User: The target is a bacterial flavin reductase like domain-containing protein.

Target sequence: MKEVSYKDLKFNPFNLLGKEWMLLSAGNEPDGCNTMTISWGHLGCIWGHNDPTVVVYIRPNRYTKTFVDKEDYFTLCVMDASFKKQMAYLGSVSGRDEDKIGKTGLTKVFAENSIYFKEAKLVLVCKKQYAADLKESGFIDKEVFDQAYPNGDLHTMYVGKIEKILVRDDEYLGK

Starting nanobody, numbered sequentially: QVQLQESGGGLVQAGGSLRLSCAASGNIFNTPITGWYRQAPGKEREFVAAIIDESITFYADSVKGRFTISRDNAKNTVYLQMNSLKPEDTAVYYCASDLGDYWGQGTQVTVSS

Predicted complex (target, then binder):
């Protein structure tokens, strides 16, 4: 994989998140790691003129949250469509009771202050800058809250600075 | 907005069958995955089955060979056919879409011995 600038990226973010999905991962080699599949999030800029950031959301009962809360970094991996079943599995089962990463055959890479997957087409290496729980009182459209959180399991929002971007090929580049 | 409604739960004797339905309304499935989860009293919610598109399925080991997930896109509905039910299958069954982003209210399944 090669490192690129955020200025070279070209893709539809709604397709990247909503159709292609991403693996959200955190951890380190001595203490272990975990991953989950996400389809919700944001790509943008905040707290600087040229500081690209992501926003990700994690429900309180997800095992990956314990790793994201502990680590300074997390990664987002976009995978080829041939991995869709593995991504669905990783988003559907908990890593608390089984080695779900091992069952997928994905190759862990402990690098860039975190963990990502060798098979990824795009890797965003993110340093956490801000975390806050969503609050019921913040929902101006109450129907959104009622549909998303009938069990009161409000997401924690994480903002991460994108410090490094790795690509496998030119698919996400604007040349 | 997304709304998911489960139906088909009830009381059944061990060895019996039930078919659960998850009907979706609104502008709902922009992603091709729907899943079933269950929660027994005093336990964490656990994965049961999922379907990607109309054909790619996967199951928890505890239900393989007994449960079948299927999808009818014309009706915007996903089914869980549960055969050879055991008392251990007693739980509230939840339908979820979009990798657990939206959930139904649940339907009770009780399997008596």
């Amino acid at each position: 994989m090669k490192e690129v600038s955020y200025k070279d990226l070209k893709f539809n973010p709604f397709n990247l998140l909503g159709k292609e999905w991403m693996l959200l991962s955190a951890g380190n080699e001595p203490d272990g790691c975990n991953t989950m599949t996400i389809s919700w999030g944001h790509l943008g800029c905040i707290w600087g003129h040229n500081d690209p950031t992501v926003v990700v959301y994690i429900r309180p009962n997800r095992y990956t949250k314990t790793f994201v809360d502990k680590e300074d970094y997390f990664t987002l991996c976009v995978m080829d469509a041939s991995f869709k079943k593995q991504m669905a599995y990783l988003g559907s089962v908990s890593g608390r009771d089984e080695d779900k990463i091992g069952k997928t055959g994905l190759t862990k890479v402990f690098a860039e202050n975190s963990i990502y997957f060798k098979e990824a087409k795009l890797v965003l290496v993110c340093k956490k800058q801000y975390a806050a729980d969503l609050k019921e009182s913040g929902f101006i459209d109450k129907e959104v809250f009622d549909q998303a959180y009938p069990n009161g399991d409000l997401h924690t929002m994480y903002v991460g600075k994108i410090e490094k971007i790795l690509v496998r090929d030119d698919e996400y580049l604007g040349k | 907005q997304v709304q998911l409604q489960e139906s088909g739960g009830g009381l059944v004797q061990a060895g019996g069958s039930l078919r659960l339905s998850c009907a979706a309304s609104g502008n709902i499935f922009n992603t091709p995955i729907t899943g079933w989860y269950r929660q027994a009293p005093g336990k964490e919610r656990e994965f049961v089955a999922a379907i990607i598109d109309e054909s790619i399925t996967f199951y928890a080991d505890s239900v393989k060979g007994r449960f079948t997930i299927s999808r009818d896109n014309a009706k915007n509905t996903v089914y869980l056919q549960m055969n050879s039910l055991k008392p251990e299958d007693t739980a509230v069954y939840y339908c979820a879409s979009d990798l657990g982003d939206y959930w139904g209210q649940g339907t009770q399944v009780t399997v008596s011995s």

Advisor: Every structure and binding outcome here is a computed prediction, with no measurement behind it.

User: Binder T57, in CDR2, grazes target K85. Is T57E predicted to improve on the starting design?

Advisor: No, they are roughly equal, so the start remains the incumbent. Binder P32 gains contact with target W21, but E57 still only grazes the lysine and forms no salt bridge.

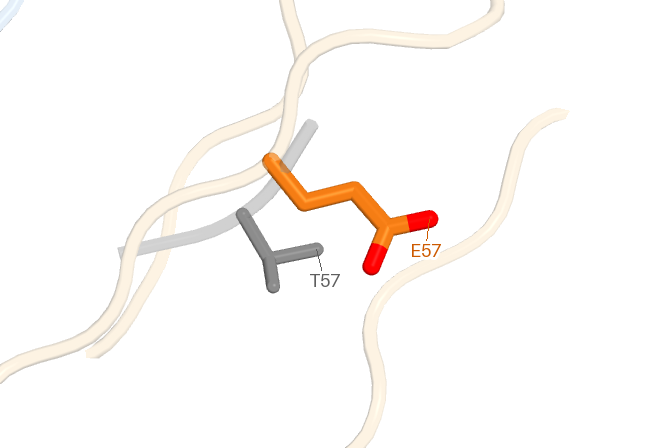
T57E, with no target residue near enough to draw; close-ups show old side chains gray, new ones orange and target residues blue. Throughout, dashed lines are the polar contacts of just the one model drawn; the text goes by what most predictions agree on, which may be fewer bonds.

User: Binder I33, in CDR1, rests against target W21 and A88. True or false: I33V would favor binding.

Advisor: False; predicted binding is unaffected, and I33 stays. The shorter valine keeps W21 and loses A88, suggesting that this contact contributes little.

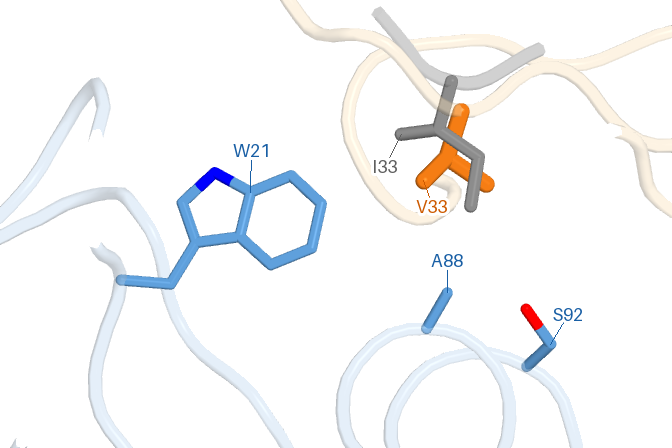
I33V with target W21, A88 and S92.

User: Binder F58, in CDR2, covers target K85, A88, Y89 and S92, while L99, in CDR3, meets target W21, T37 and I38. Does F58V/L99P bind more tightly than the incumbent?

Advisor: No, less tightly by prediction, so it is dropped. No reliable binding arrangement emerges. Both mutations shrink nonpolar contact residues, and proline also constrains the backbone, so either could be responsible.

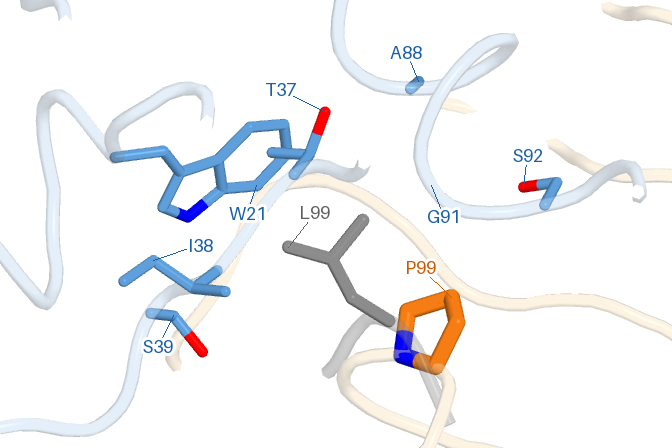
L99P, with the variant overlaid on the earlier pose, beside target W21, T37, I38, S39, A88, G91 and S92.

User: Binder T31, in CDR1, brushes target G18 and W21, and T57 brushes target K85. Does T31V/T57D do anything to binding?

Advisor: Yes, it strengthens predicted binding and becomes the incumbent. V31 has no lasting target contact and D57 only skims K85, so the contacts explain little, and neither mutation can be credited alone.

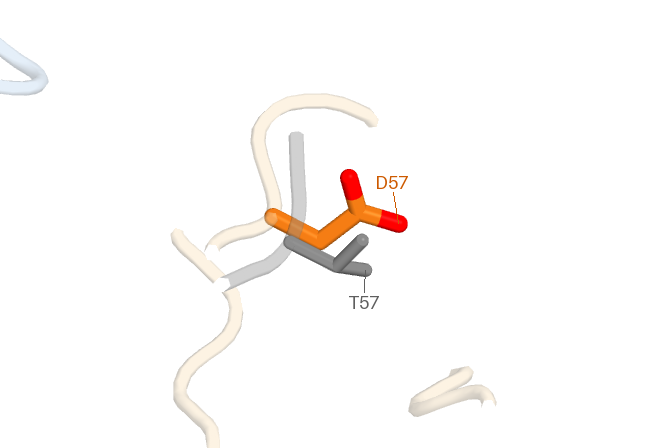
T57D, with no target residue near enough to draw.

User: Binder L99 lies against target W21, T37 and I38, and its backbone now hydrogen-bonds to target R62. Would L99F be expected to raise or lower binding?

Advisor: Raise it, most likely, and it is carried forward. F99 keeps W21, T37 and the R62 bond, trading I38 for target G91, while binder I52 gains W21. The larger ring probably fills the space between tryptophan and glycine better.

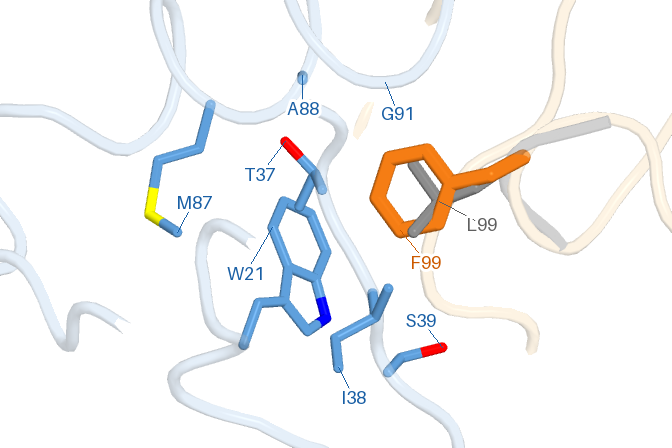
L99F with target W21, T37, I38, S39, M87, A88 and G91.

User: Binder P32, in CDR1, touches target W21, and F99 has the contacts just described. Is P32I/F99Y a predicted improvement?

Advisor: No, a large step backward, and the incumbent stands. The complex cannot be modelled with confidence. Losing proline's rigidity or adding a hydroxyl could each be the cause.

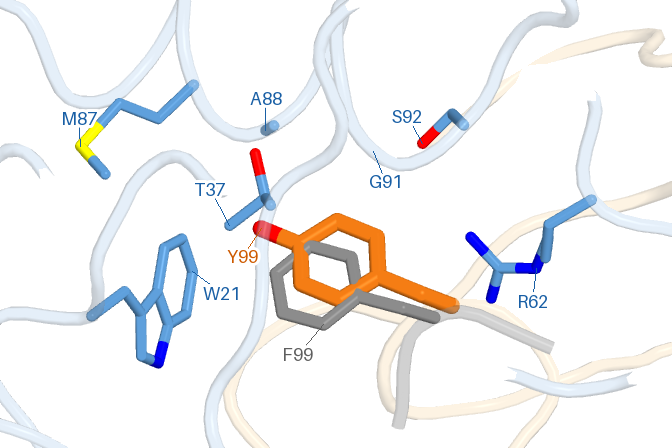
F99Y with target W21, T37, R62, M87, A88, G91 and S92.

User: Binder Y102, in CDR3, sits against target W40, Q147 and A148. True or false: Y102Q would favor binding.

Advisor: False; it is predicted to disfavor binding, so Y102 stays. Q102 only brushes W40, and binder I52 loses target W21. Binder Q3, D98 and F99 pick up target Q147, W40 and S39 respectively, but apparently cannot replace the broad aromatic face.

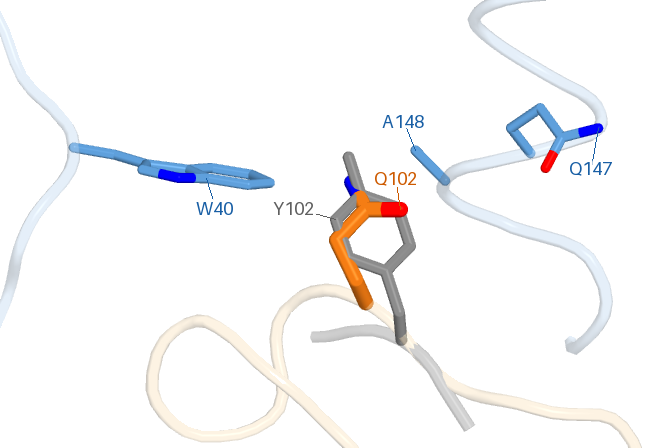
Y102Q with target W40, Q147 and A148.

User: Binder G100, in CDR3, lightly touches target R59 and R62. Does G100P bind more tightly?

Advisor: Yes, more tightly in the prediction, making it the incumbent. The P100 backbone hydrogen-bonds to R62, and binder F99 adds target I38 and S39, although binder I52 loses target W21. Proline plausibly holds the loop in a shape that fits.

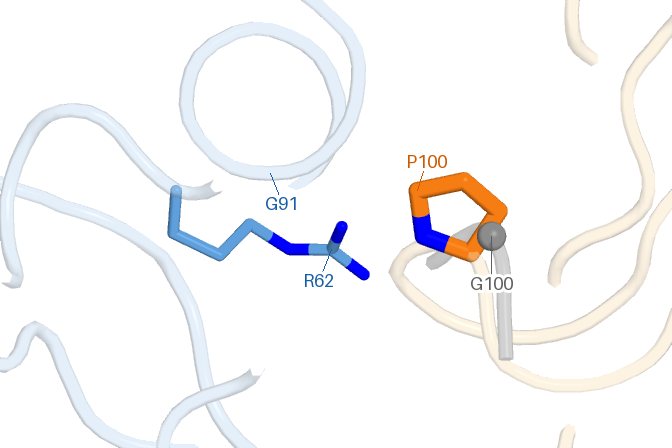
G100P with target R62 and G91.

User: Binder P32 leans on target W21. Does P32V do anything to binding?

Advisor: Yes, it greatly weakens predicted binding and is discarded. V32 still reaches W21, but binder P100 loses its bond to target R62, and binder D101 loses a salt bridge with target R59. That suggests the proline shapes CDR1 in a way that supports CDR3.

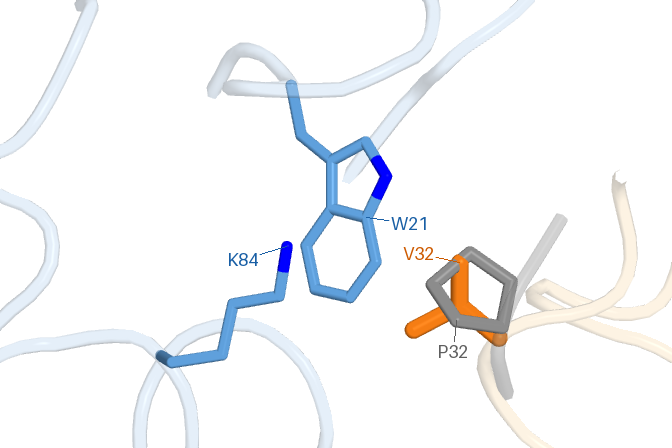
P32V with target W21 and K84.

User: Binder Y102 contacts target W40, Q147 and A148. Would Y102L be expected to raise or lower binding?

Advisor: Lower it, most likely by a lot, so tyrosine remains. L102 merely grazes Q147, and binder P100 loses its bond to target R62. With glutamine also falling short, the site seems to favor a ring over simple hydrophobicity.

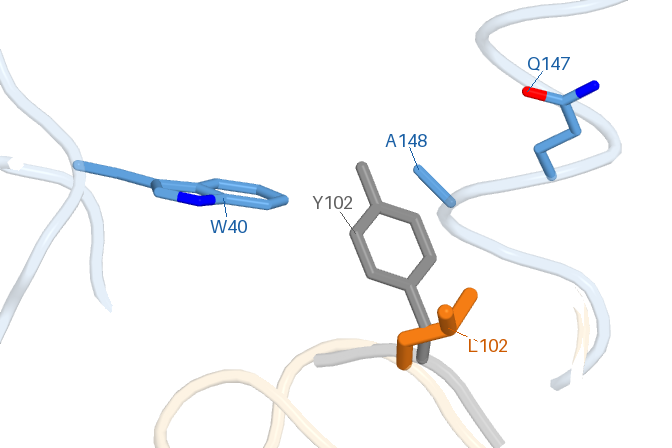
Y102L with target W40, Q147 and A148.

User: Binder D98, in CDR3, just brushes target W40. Is D98G a predicted improvement?

Advisor: No, roughly equal, and D98 is kept. G98 makes no consistent contact, and the salt bridge from binder D101 to target R59 disappears. Neither that bridge nor the D98 side chain looks essential.

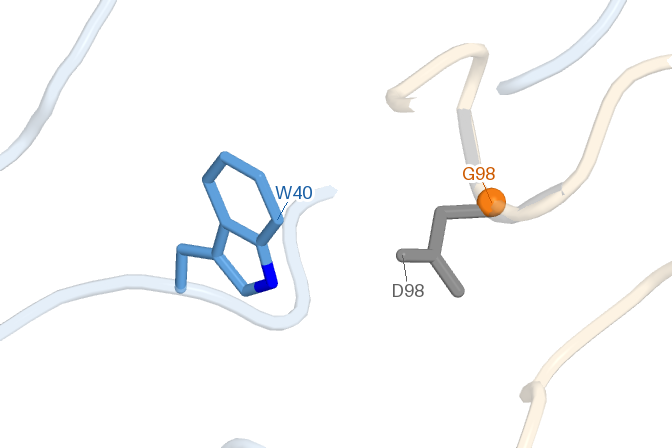
D98G with target W40.

User: Binder N30 and V31, in CDR1, have no stable target contacts. True or false: N30F/V31F would favor binding.

Advisor: False; it strongly disfavors predicted binding and is dropped. Neither ring finds a lasting partner, so contacts leave the loss unexplained. The added bulk may distort CDR1.

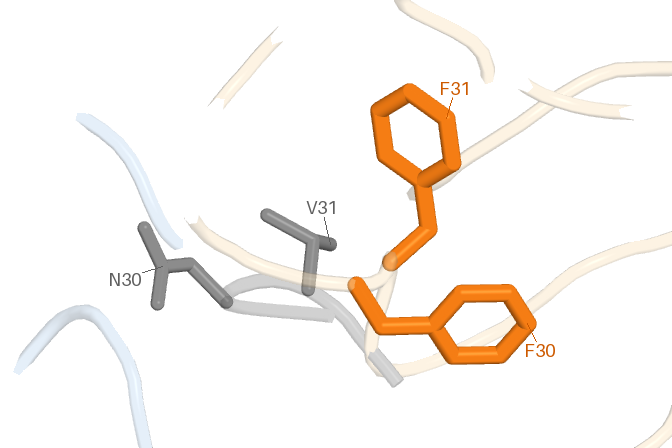
N30F/V31F, with the old binder overlaid on the new pose and no target residue near enough to draw.

User: Binder F99 now nestles among target W21, T37, I38, S39 and G91, with its backbone bonded to target R62. Does F99T bind more tightly?

Advisor: No, far less tightly by prediction, so F99 stays. No dependable bound structure emerges. Small, polar threonine probably leaves much of that pocket empty.

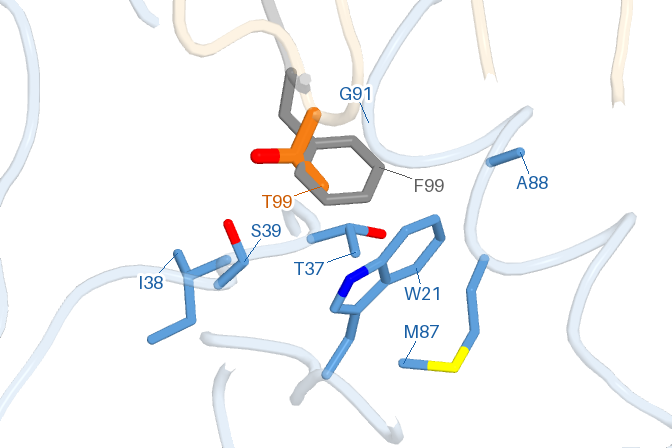
F99T with target W21, T37, I38, S39, M87, A88 and G91.

User: Binder T34, in CDR1, and E54, in CDR2, make no persistent target contact. Does T34M/E54D do anything to binding?

Advisor: Yes, it weakens predicted binding, leaving the incumbent in place. Neither new residue engages the target, yet binder P100 and D101 lose their hydrogen bond to target R62 and salt bridge to target R59, respectively. The effect looks indirect and could come from either mutation.

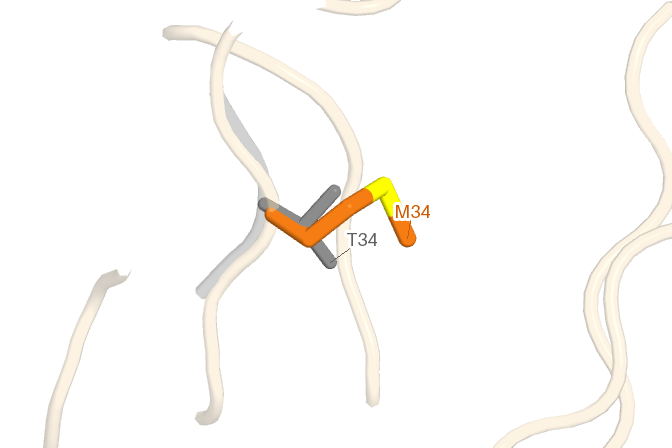
T34M, with no target residue near enough to draw.

User: Binder I52, in CDR2, touches target K84 and A88, and F99 fills the pocket by target W21. Would I52L/F99L be expected to raise or lower binding?

Advisor: Lower it, most likely, so neither is kept. L52 loses A88. L99 retains target W21, T37 and the R62 bond but loses I38, S39 and G91. This fits the earlier preference for phenylalanine, though I52L may contribute.

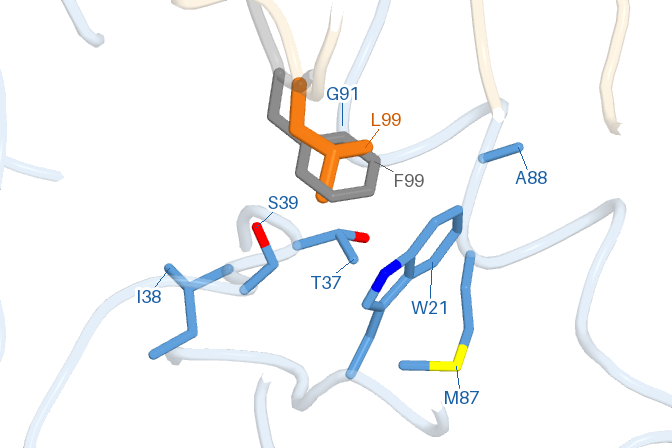
F99L with target W21, T37, I38, S39, M87, A88 and G91.

User: Binder F99 spans target W21, T37 through S39, and G91. Is F99Y alone a predicted improvement?

Advisor: No, a large step backward, and it is discarded. Y99 keeps W21, T37, G91 and its backbone bond to target R62, but loses I38 and S39, while binder P100 loses its own R62 bond. The pocket seems unable to accommodate the hydroxyl without shifting the loop.

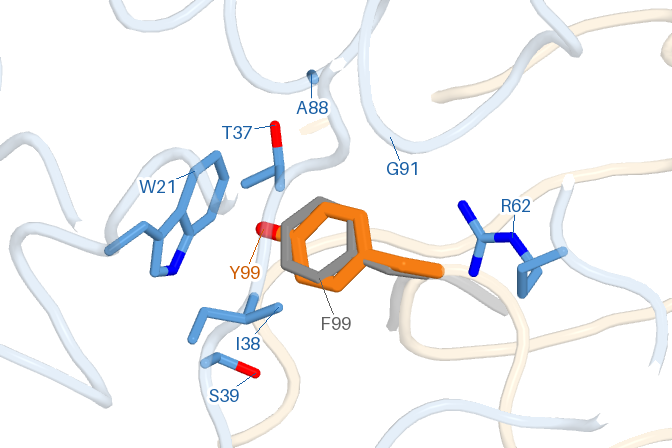
F99Y with target W21, T37, I38, S39, R62, A88 and G91.

User: Binder D101, in CDR3, rests on target W40 and holds target R59 by a backbone hydrogen bond and a salt bridge. True or false: D101S would favor binding.

Advisor: False; it is predicted to disfavor binding, so D101 stays. Serine keeps W40 and the backbone bond, but the salt bridge goes, as does the bond from binder P100 to target R62. Since D98G loses the bridge harmlessly, aspartate may also help position the loop.

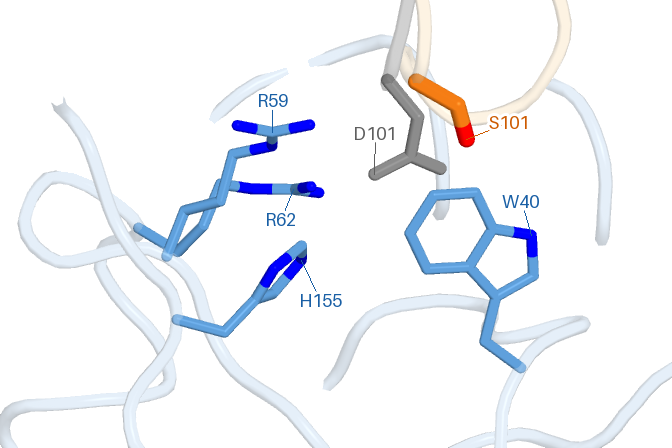
D101S with target W40, R59, R62 and H155.

User: Binder D101 engages target W40 and R59, and Y102 meets target W40, Q147 and A148. Does D101Q/Y102M bind more tightly?

Advisor: No, far less tightly in the prediction, and it is dropped. M102 keeps all three partners. Q101 keeps W40 and the backbone bond to R59, and hydrogen-bonds to target H155, but loses the salt bridge. Binder F99 also loses target I38, and binder P100 its bond to target R62. Removing the charge, the ring or both may unsettle CDR3.

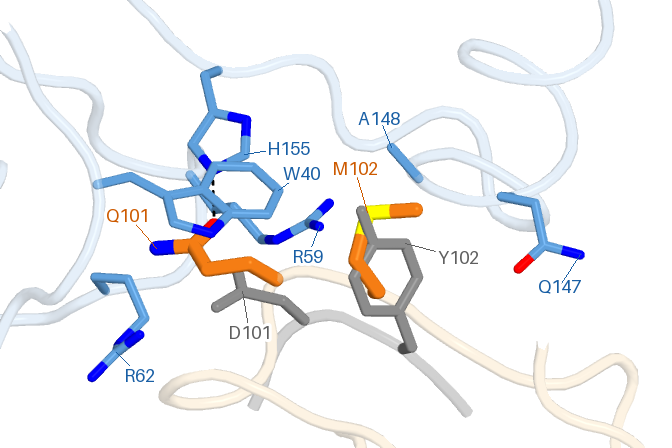
D101Q/Y102M with target W40, R59, R62, Q147, A148 and H155.

User: Which design is best overall?

Advisor: The one carrying T31V/T57D/L99F/G100P. It is predicted to bind far better than the start, with a confidently modelled interface.

Final sequence: QVQLQESGGGLVQAGGSLRLSCAASGNIFNVPITGWYRQAPGKEREFVAAIIDESIDFYADSVKGRFTISRDNAKNTVYLQMNSLKPEDTAVYYCASDFPDYWGQGTQVTVSS

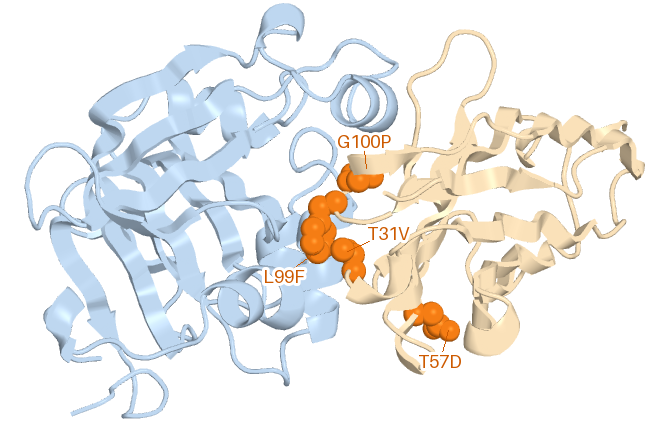
The final complex, with the target pale blue, the binder pale orange and side chains that differ from the start as orange spheres.

User: What does this target want from a binder?

Advisor: The predictions favor a firmly shaped CDR3: phenylalanine at 99 against target W21, T37 through S39 and G91; proline at 100, its backbone bonded to target R62; aspartate at 101 beside target R59; and tyrosine at 102 against target W40, Q147 and A148. They also favor proline at binder position 32, by target W21.

Nonpolar binder residues I33, F47, I52, I56 and F58 cover the target stretch from K84 to V93. Binder Y37 hydrogen-bonds to the target S92 backbone, and binder D61 pairs with target K103. Of these, only I33 is varied alone, and it tolerates valine. V31 and D57 are favored as a pair.

The predictions disfavor smaller or hydroxyl-bearing side chains at binder position 99, losing the acid at 101 or the ring at 102, and paired aromatics at 30 and 31. Even mutations away from the interface need care, since many of the weaker predicted binders lose the bond between binder P100 and target R62.